A nanobody against a stress responsive A/B barrel domain

Our target is a stress responsive A/B barrel domain from Belliella, possibly one part of a larger protein. The site is a helical stretch, together with the loop and strands beside it. The binder is a nanobody, numbered sequentially along its chain, as is the target.

The target sequence: MKSRRNFIRKVAFASATATLSGTLVAQSIESQQLYHQVFFWLKPEVNVEEFVIASKMLARCKSVLDFKVGTPADTTKRPVIDDSYSVACLVIFDSVEAHDSYQKDPIHLHFIEDHSAKWTDVKIYDFFV

The starting nanobody: QVQLVESGGGSVQPGESLRLSCQASGRSFIFIRLAWYRQAPGKQRELVARISLVGRTEYGDSAWGRFTISRDNTRNTVYLQMTSLNVEDTAVYYCNGLNLDPSKSEGNRDYWGRGTQVTVSS

A model of the two together, with the target as the first chain:
């Protein structure tokens, strides 16, 4: 009973496989990024193209690794596609701490101050990649 | 949800100074546009000073040149430094906050403290 457990631990400790698995896990953890996906619903009077251009200032926030902004794509309509939003932003960070620093960045605060009156709703999906 | 608590009010002589403080509880302080209003007996509430998320300031006519608004985001606190006080500055002073957090899609975004009394006696 104990000797089979010890043998299994030695086989699991021949975890050259586990060492390789540990290496892969370490790389996955180190490469893990936070994707901050934001959808804006704009008021009817707001020019969408001007809002898109204005939002590009967010890419200059210190902690941002990458930034993309766009509008709903004209793919074939399907019930599962929610294309009711006006603008989508994707902001990529290397950690939750980097995201929290972005929230406090003066550029981000300036954007909110200048543009928050332009939207009626915002939805955010934060996920790891 | 944000709660605002004022302090620093009291009685002073004309020409003296006071500093009011407003402590915010809850999240999102960095996204709150902050202001001081006041209401004297028998008068309507009026803007004294406002400070934006990025530190831009605006002053009411009664405060111009005598009062200074500032904010400390690390202490979740907004201040009103009042100098050269006169009897006409006697009022209840209210802290006000407008929450501009983009994650807030509904509900009341406008918050008020209970006020602090300032009395300038001749």
């Amino acid at each position: 009973m104990k000797s089979r457990r010890n043998f299994i631990r030695k086989v699991a400790f021949a975890s050259a496989t586990a060492t390789l698995s540990g290496t892969l896990v370490a790389q996955s953890i180190e490469s893990q990024q936070l994707y901050h996906q934001v959808f804006f619903w704009l008021k009817p009077e707001v020019n969408v193209e001007e809002f898109v251009i204005a939002s590009k200032m967010l890419a200059r926030c210190k902690s941002v690794l990458d930034f993309k902004v766009g509008t709903p794509a004209d793919t074939t309509k399907r019930p599962v596609i929610d294309d009711s939003y006006s603008v989508a932003c994707l902001v990529i960070f290397d950690s939750v701490e980097a995201h929290d620093s972005y929230q406090k960045d003066p550029i981000h605060l300036h954007f909110i101050e200048d543009h928050s009156a332009k939207w009626t709703d915002v939805k955010i999906y934060d996920f790891f990649v | 949800q944000v709660q605002l608590v004022e302090s620093g009010g009291g009685s002073v002589q004309p020409g003296e100074s006071l500093r009011l403080s407003c402590q915010a509880s809850g999240r999102s302080f960095i996204f709150i546009r902050l202001a001081w209003y006041r209401q004297a007996p028998g008068k309507q509430r009026e803007l004294v000073a406002r400070i934006s998320l990025v530190g831009r300031t605006e002053y009411g006519d009664s405060a111009w040149g005598r009062f200074t608004i500032s904010r400390d985001n690390t202490r979740n606190t907004v201040y009103l430094q009042m100098t050269s006080l006169n009897v006409e500055d006697t009022a209840v002073y209210y802290c006000n906050g407008l929450n501009l957090d983009p994650s807030k899609s509904e509900g009341n975004r406008d918050y008020w403290g209970r006020g602090t009394q300032v009395t300038v006696s001749s």

At the outset, the binder's Ile30 and Phe31 in CDR1 lie against the helix around target Leu109. In CDR2, Ser52, Leu53, Val54 and Arg56 gather around target Glu113, and in CDR3, Pro102 touches target Ile112 and Trp119.

Nothing here has been measured: every structure and every effect on binding comes from a computer prediction. Each trial alters the best design so far, which we call the parent sequence.

Trial 1. Given I30T, in CDR1, the model would expect diminished binding. The binder's Ile30 rests against target Lys104 and Leu109, whereas threonine only grazes target Gln103 and Leu109. Threonine keeps the branched shape but is shorter and more polar, so it probably covers this nonpolar surface less well. We keep isoleucine.

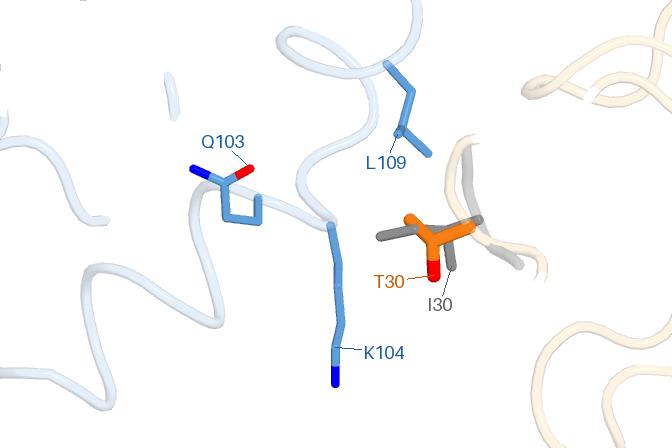
I30T near target Gln103, Lys104 and Leu109, with the old side chain in gray, the new one in orange and the target's residues in blue. In every panel, a dashed line is a polar contact in that particular model; the text counts only contacts that most of the models share.

Trial 2. The binder bearing D101F, in CDR3, is predicted to stick to the target better than the parent sequence. Aspartate has no lasting contact here, but phenylalanine settles against target Ile112, Trp119 and Val122. Meanwhile the binder's Pro102 gives up Ile112 and Trp119, and its Phe31 lets go of target Gln103. The likely gain is that an aromatic ring buries a hydrophobic patch that a carboxylate cannot use. D101F joins the parent sequence.

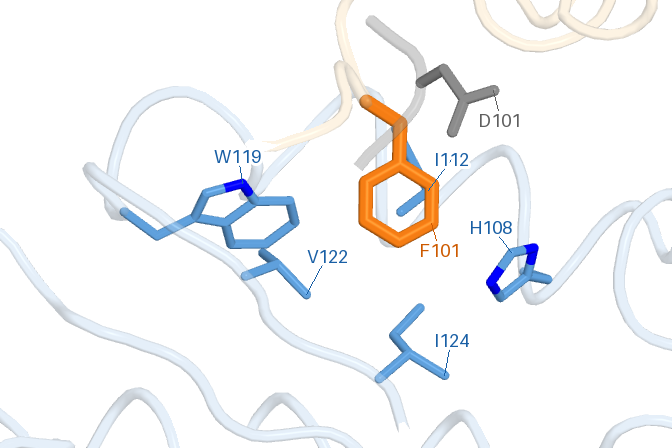
D101F with target His108, Ile112, Trp119, Val122 and Ile124.

Trial 3. As a result of F31S, in CDR1, predicted affinity decreases. The binder's Phe31 lies across target His108, Leu109 and Ile112, and little serine holds none of them. CDR3 does pick up contacts: Leu100 meets target Ile112 and forms a backbone hydrogen bond to Trp119, while Phe101 reaches target Ile124. Apparently these cannot make up for the missing ring, and Phe31 stays.

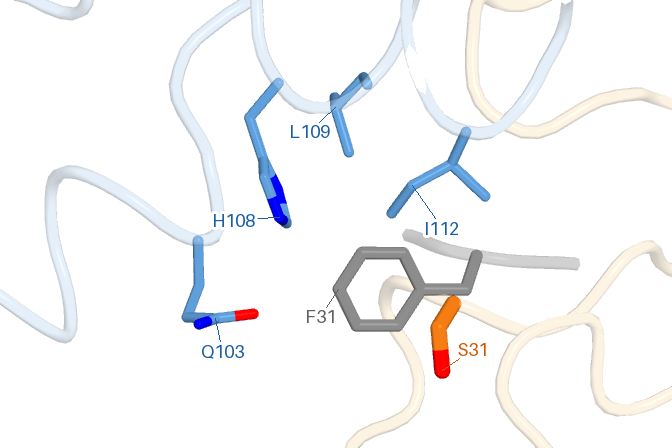
F31S with target Gln103, His108, Leu109 and Ile112.

Trial 4. Given N108P, in CDR3, the model would expect essentially unaltered binding. Neither asparagine nor proline at this binder position stays in touch with the target. Proline restricts the backbone, but that brings no evident benefit or cost here, so the parent sequence stands.

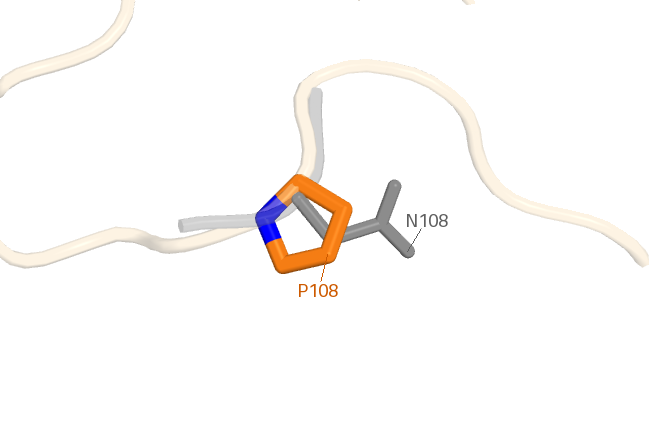
N108P, with no target residue close enough to be drawn.

Trial 5. The binder bearing L53S, in CDR2, is expected to hold the target far more weakly than the parent sequence. The binder's Leu53 leans on target Ile112 while its backbone hydrogen-bonds to Glu113. With serine, the model cannot place the nanobody reliably, so we have no new contacts to read. Plausibly the leucine side chain seats this loop against the helix. We drop the mutation.

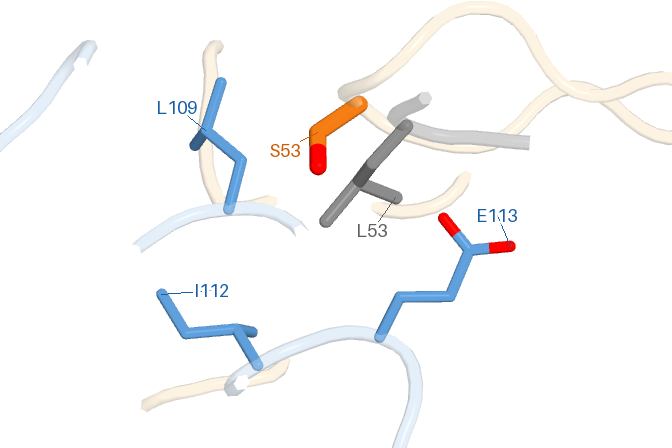
L53S with target Leu109, Ile112 and Glu113.

Trial 6. As a result of P102Q and D110N together, both in CDR3, predicted affinity increases greatly. The binder's Pro102 has no persistent contact in this parent, and glutamine merely brushes target Val122. Binder position 110 makes no steady contact before or after. Elsewhere, the binder's Phe101 extends to target Ile124, and its Lys104 no longer sits near the like charge of target Lys123. Freeing the backbone from proline or removing a negative charge might let the loop settle better, but we cannot divide the credit. Both mutations are carried forward.

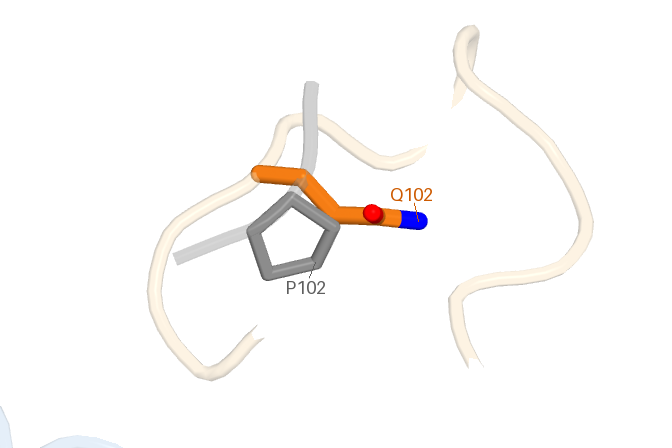
P102Q, with no target residue near enough to appear.

Trial 7. Given S28G, in CDR1, the model would expect much the same binding. The binder's Ser28 does not engage the target, and neither does glycine. Losing the hydroxyl and loosening the backbone seem to matter little, and we stay with serine.

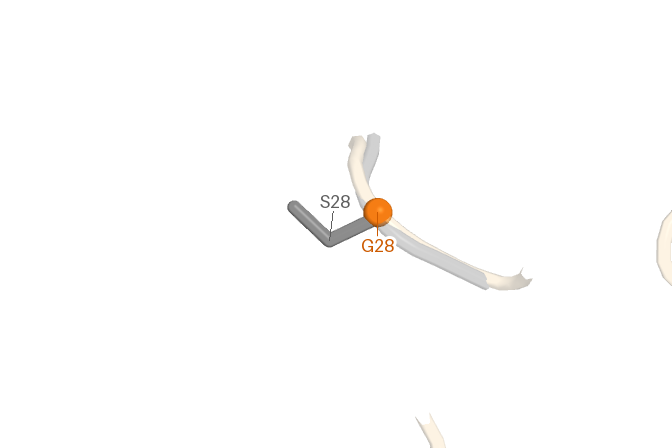
S28G, with no target residue within drawing range.

Trial 8. The binder bearing N99I, in CDR3, is predicted to stick far worse than the parent sequence. Neither residue keeps contact with the target, so the contacts do not explain the loss. Perhaps asparagine supports the loop's shape in a way that a branched, nonpolar side chain cannot. Asn99 is retained.

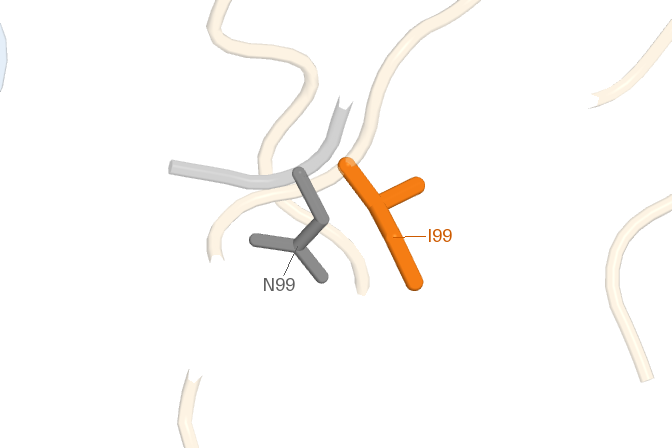
N99I, with no target residue close enough to be shown.

Trial 9. As a result of Q102L, in CDR3, computed affinity falls. The glutamine's light touch on target Val122 disappears, and leucine finds nothing in its place. The neighbors shift too: the binder's Lys104 loses its backbone hydrogen bond and close fit to target Asp121, while its Ser103 and Ser105 hydrogen-bond to that aspartate instead. Glutamine may favor a better arrangement of the loop along this strand, and it remains.

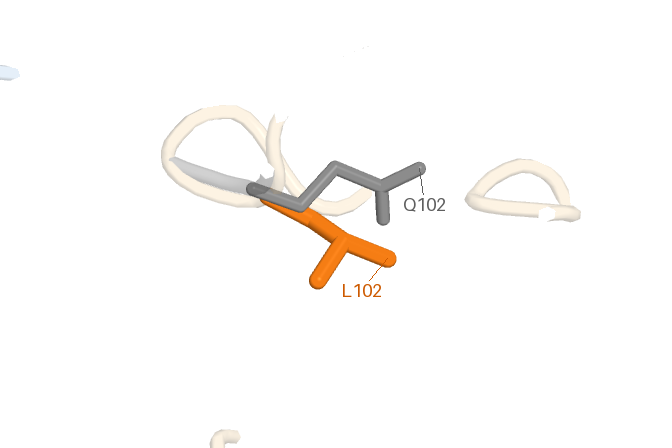
Q102L, with no target residue near enough to be drawn.

Trial 10. Given V54S in CDR2 and L100D in CDR3, the model would expect greatly diminished binding. The binder's Val54 touches target Leu109 and His110, with a backbone hydrogen bond to Glu113. Serine loses Leu109, keeps the rest and adds a hydrogen bond to Glu113. The binder's Leu100 skims target Ile112, Glu113, Ser116 and Trp119, whereas aspartate makes a backbone hydrogen bond to Ser116. The binder's Arg33, Ser52 and Arg56 also gain contacts with Glu113. Lost nonpolar cover, or a new negative charge near that glutamate, could outweigh all this. We cannot blame either mutation alone, and neither is kept.

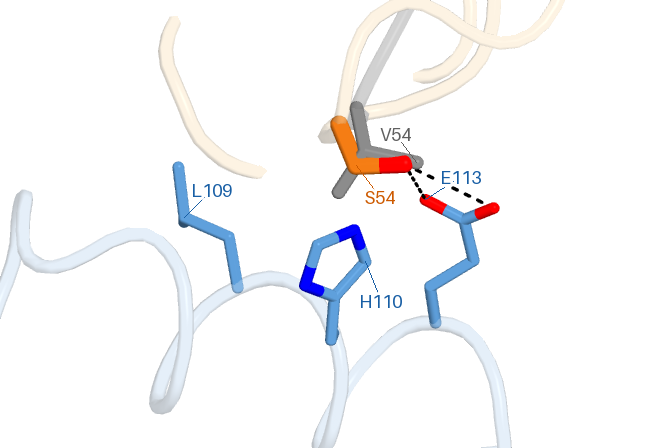
V54S with target Leu109, His110 and Glu113.

Trial 11. The binder bearing V54I, in CDR2, is predicted to stick about as well as the parent sequence. Isoleucine preserves valine's contacts with target Leu109 and His110 and the backbone hydrogen bond to Glu113, and it also presses against that glutamate. There seems to be room for an extra carbon, but no reward for it. Valine stays.

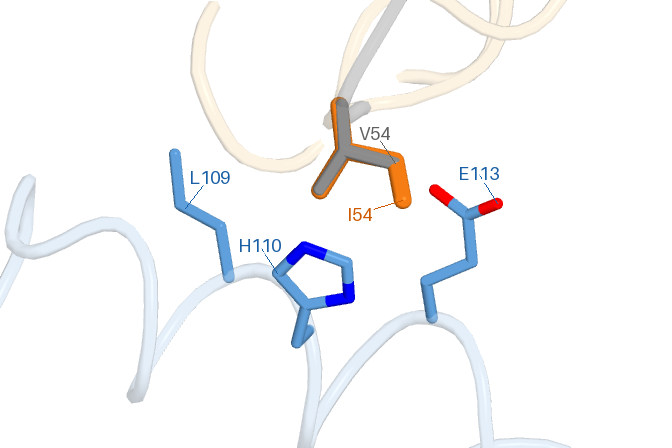
V54I beside target Leu109, His110 and Glu113.

Trial 12. As a result of L53P, in CDR2, predicted affinity drops sharply. Leucine's contact with target Ile112 and its backbone hydrogen bond to Glu113 both go, and proline only skims Leu109 and Glu113. Proline has no backbone NH to donate, and, like serine earlier, it lacks leucine's nonpolar reach, which probably explains the loss. New contacts from the binder's Arg56 to target Glu113 and its Ser103 to target Asp121 do not rescue it. We keep leucine.

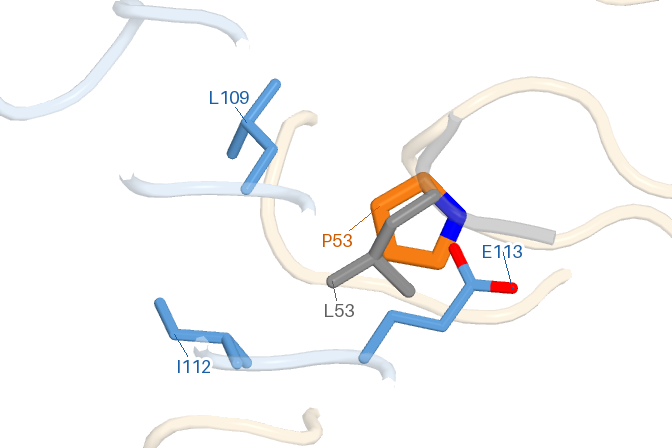
L53P beside target Leu109, Ile112 and Glu113.

Trial 13. Given F31H, in CDR1, the model would expect weaker binding. In this parent, the binder's Phe31 touches target Gln103, His108, Leu109 and Ile112. Histidine keeps Ile112 and hydrogen-bonds to Gln103, but gives up His108 and Leu109. Taken with the serine result, this suggests that the spot needs broad hydrophobic coverage, which a smaller polar ring cannot supply. The parent sequence is unchanged.

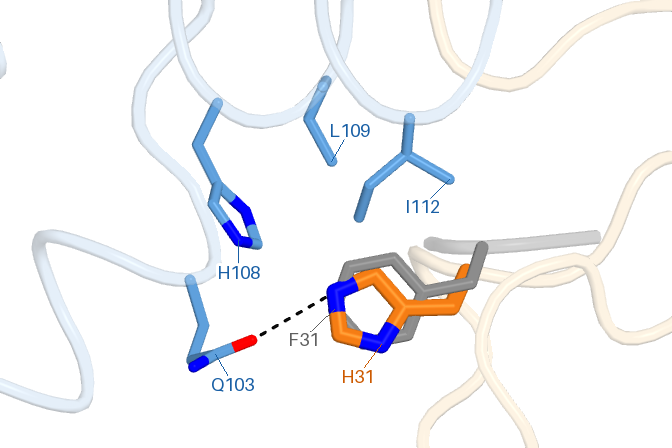
F31H beside target Gln103, His108, Leu109 and Ile112.

Trial 14. The binder bearing S103E, in CDR3, is expected to stick less well than the parent sequence. The binder's Ser103 sits lightly against target Asp121 and Val122. Glutamate forms a salt bridge with target Lys123, but also brings its negative charge close to Asp121. The repulsion may cost more than the bridge earns, so we need to look at every charged neighbor. Serine remains.

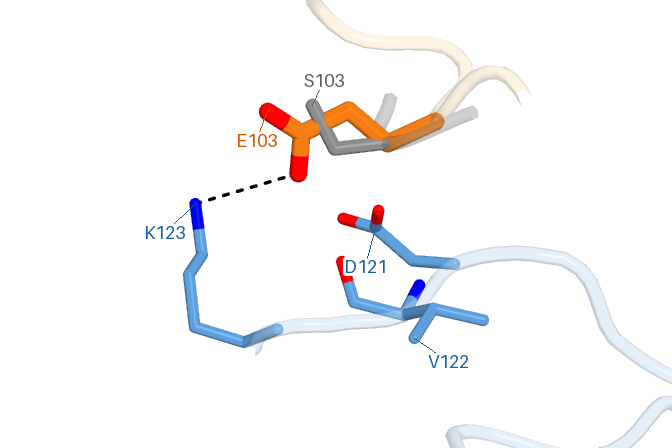
S103E with target Asp121, Val122 and Lys123.

Trial 15. As a result of L98Y, in CDR3, predicted affinity holds roughly level. Neither leucine nor tyrosine has a lasting contact with the target from this binder position. The larger ring appears to be tolerated without adding to the interface, and we do not adopt it.

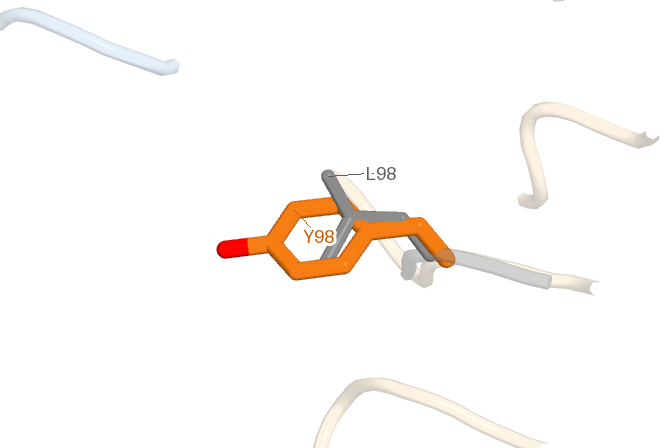
L98Y, with no target residue close enough to appear.

Trial 16. Given F101W, in CDR3, the model would expect binding that is about the same. Tryptophan keeps phenylalanine's contacts with target Ile112, Trp119, Val122 and Ile124 and reaches further, to Val38 and Phe40, while the binder's Ile30 loses target Gln103. The patch accepts the larger ring, but phenylalanine may already capture most of the benefit. Phe101 stays.

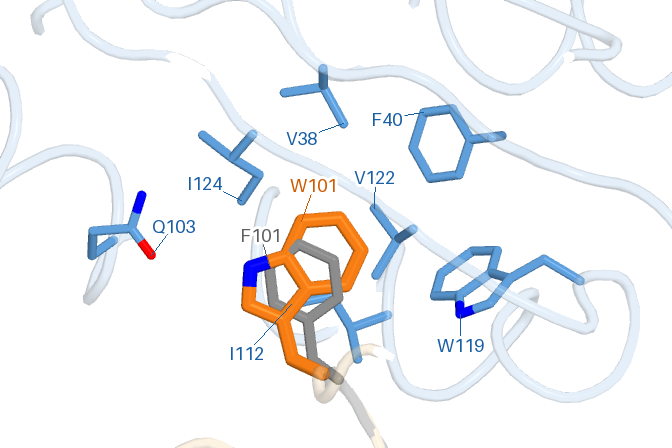
F101W with target Val38, Phe40, Gln103, Ile112, Trp119, Val122 and Ile124.

Trial 17. The binder bearing N108P, in CDR3, is predicted to stick better than the parent sequence. Once again, neither residue holds on to the target, so contacts offer no explanation. This mutation was neutral in trial 4, but the parent has since gained P102Q and D110N. Proline might steady the altered loop, although variation between predictions could also contribute. N108P is carried forward.

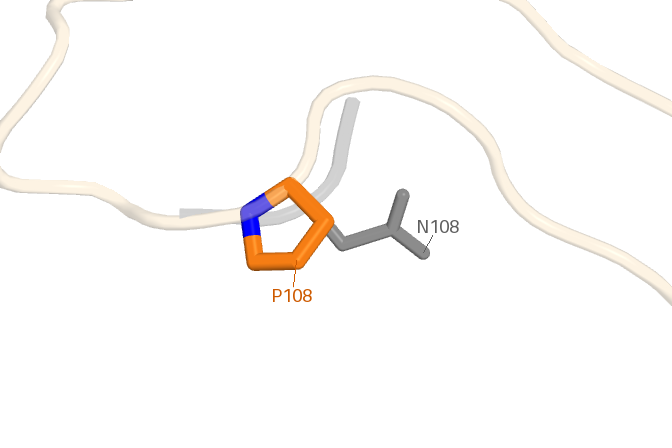
N108P, with no target residue within drawing range.

Trial 18. As a result of V54H, in CDR2, predicted affinity decreases steeply. The binder's Val54 fits against target Leu109 and His110 and hydrogen-bonds through its backbone to Glu113. With histidine, the model finds no trustworthy arrangement of the complex. Since isoleucine is tolerated, we can infer that this spot suits a compact aliphatic side chain better than a wider, polar ring. We keep valine.

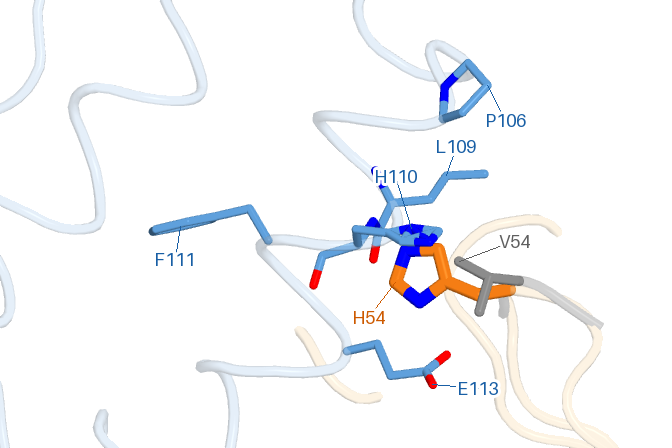
V54H laid onto the earlier design's pose, with target Pro106, Leu109, His110, Phe111 and Glu113.

The best design overall comes from trial 17 and carries D101F, P102Q, N108P and D110N, all in CDR3. It is predicted to bind far better than the starting nanobody, and the model is confident of its interface.

The final sequence: QVQLVESGGGSVQPGESLRLSCQASGRSFIFIRLAWYRQAPGKQRELVARISLVGRTEYGDSAWGRFTISRDNTRNTVYLQMTSLNVEDTAVYYCNGLNLFQSKSEGPRNYWGRGTQVTVSS

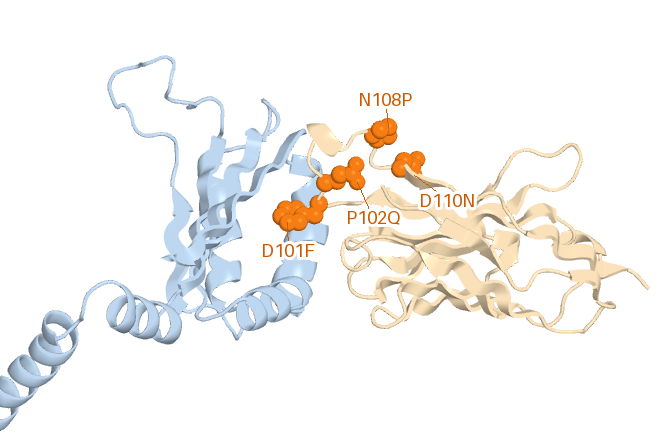
The whole final complex, with the target in pale blue, the binder in pale orange and the side chains that differ from the start as orange spheres.

So what does this target want from a binder? The predictions favor hydrophobic cover along the helix around target Leu109 and Ile112: isoleucine at binder position 30, phenylalanine at 31, leucine at 53, and valine or isoleucine at 54. Beside these, target Glu113 takes hydrogen bonds from the binder's Ser52 and the backbone at 53 and 54, and the binder's Arg56 forms salt bridges with Glu113 and Asp114, although Ser52 and Arg56 are never varied here.

In CDR3, the predictions favor phenylalanine or tryptophan at 101, against target Ile112, Trp119, Val122 and Ile124, with the binder's Lys104 backbone bonded to target Asp121. They also prefer Asn99, Gln102 paired with Asn110, and Pro108 in that setting, possibly for the shape of the loop.

They argue against smaller or more polar side chains on the hydrophobic helix surface, proline at binder position 53, histidine at 54, isoleucine at 99, leucine at 102, and a negative charge at 103 beside target Asp121. In these models, an added hydrogen bond or salt bridge does not pay when it comes with lost nonpolar contact or a like charge next door.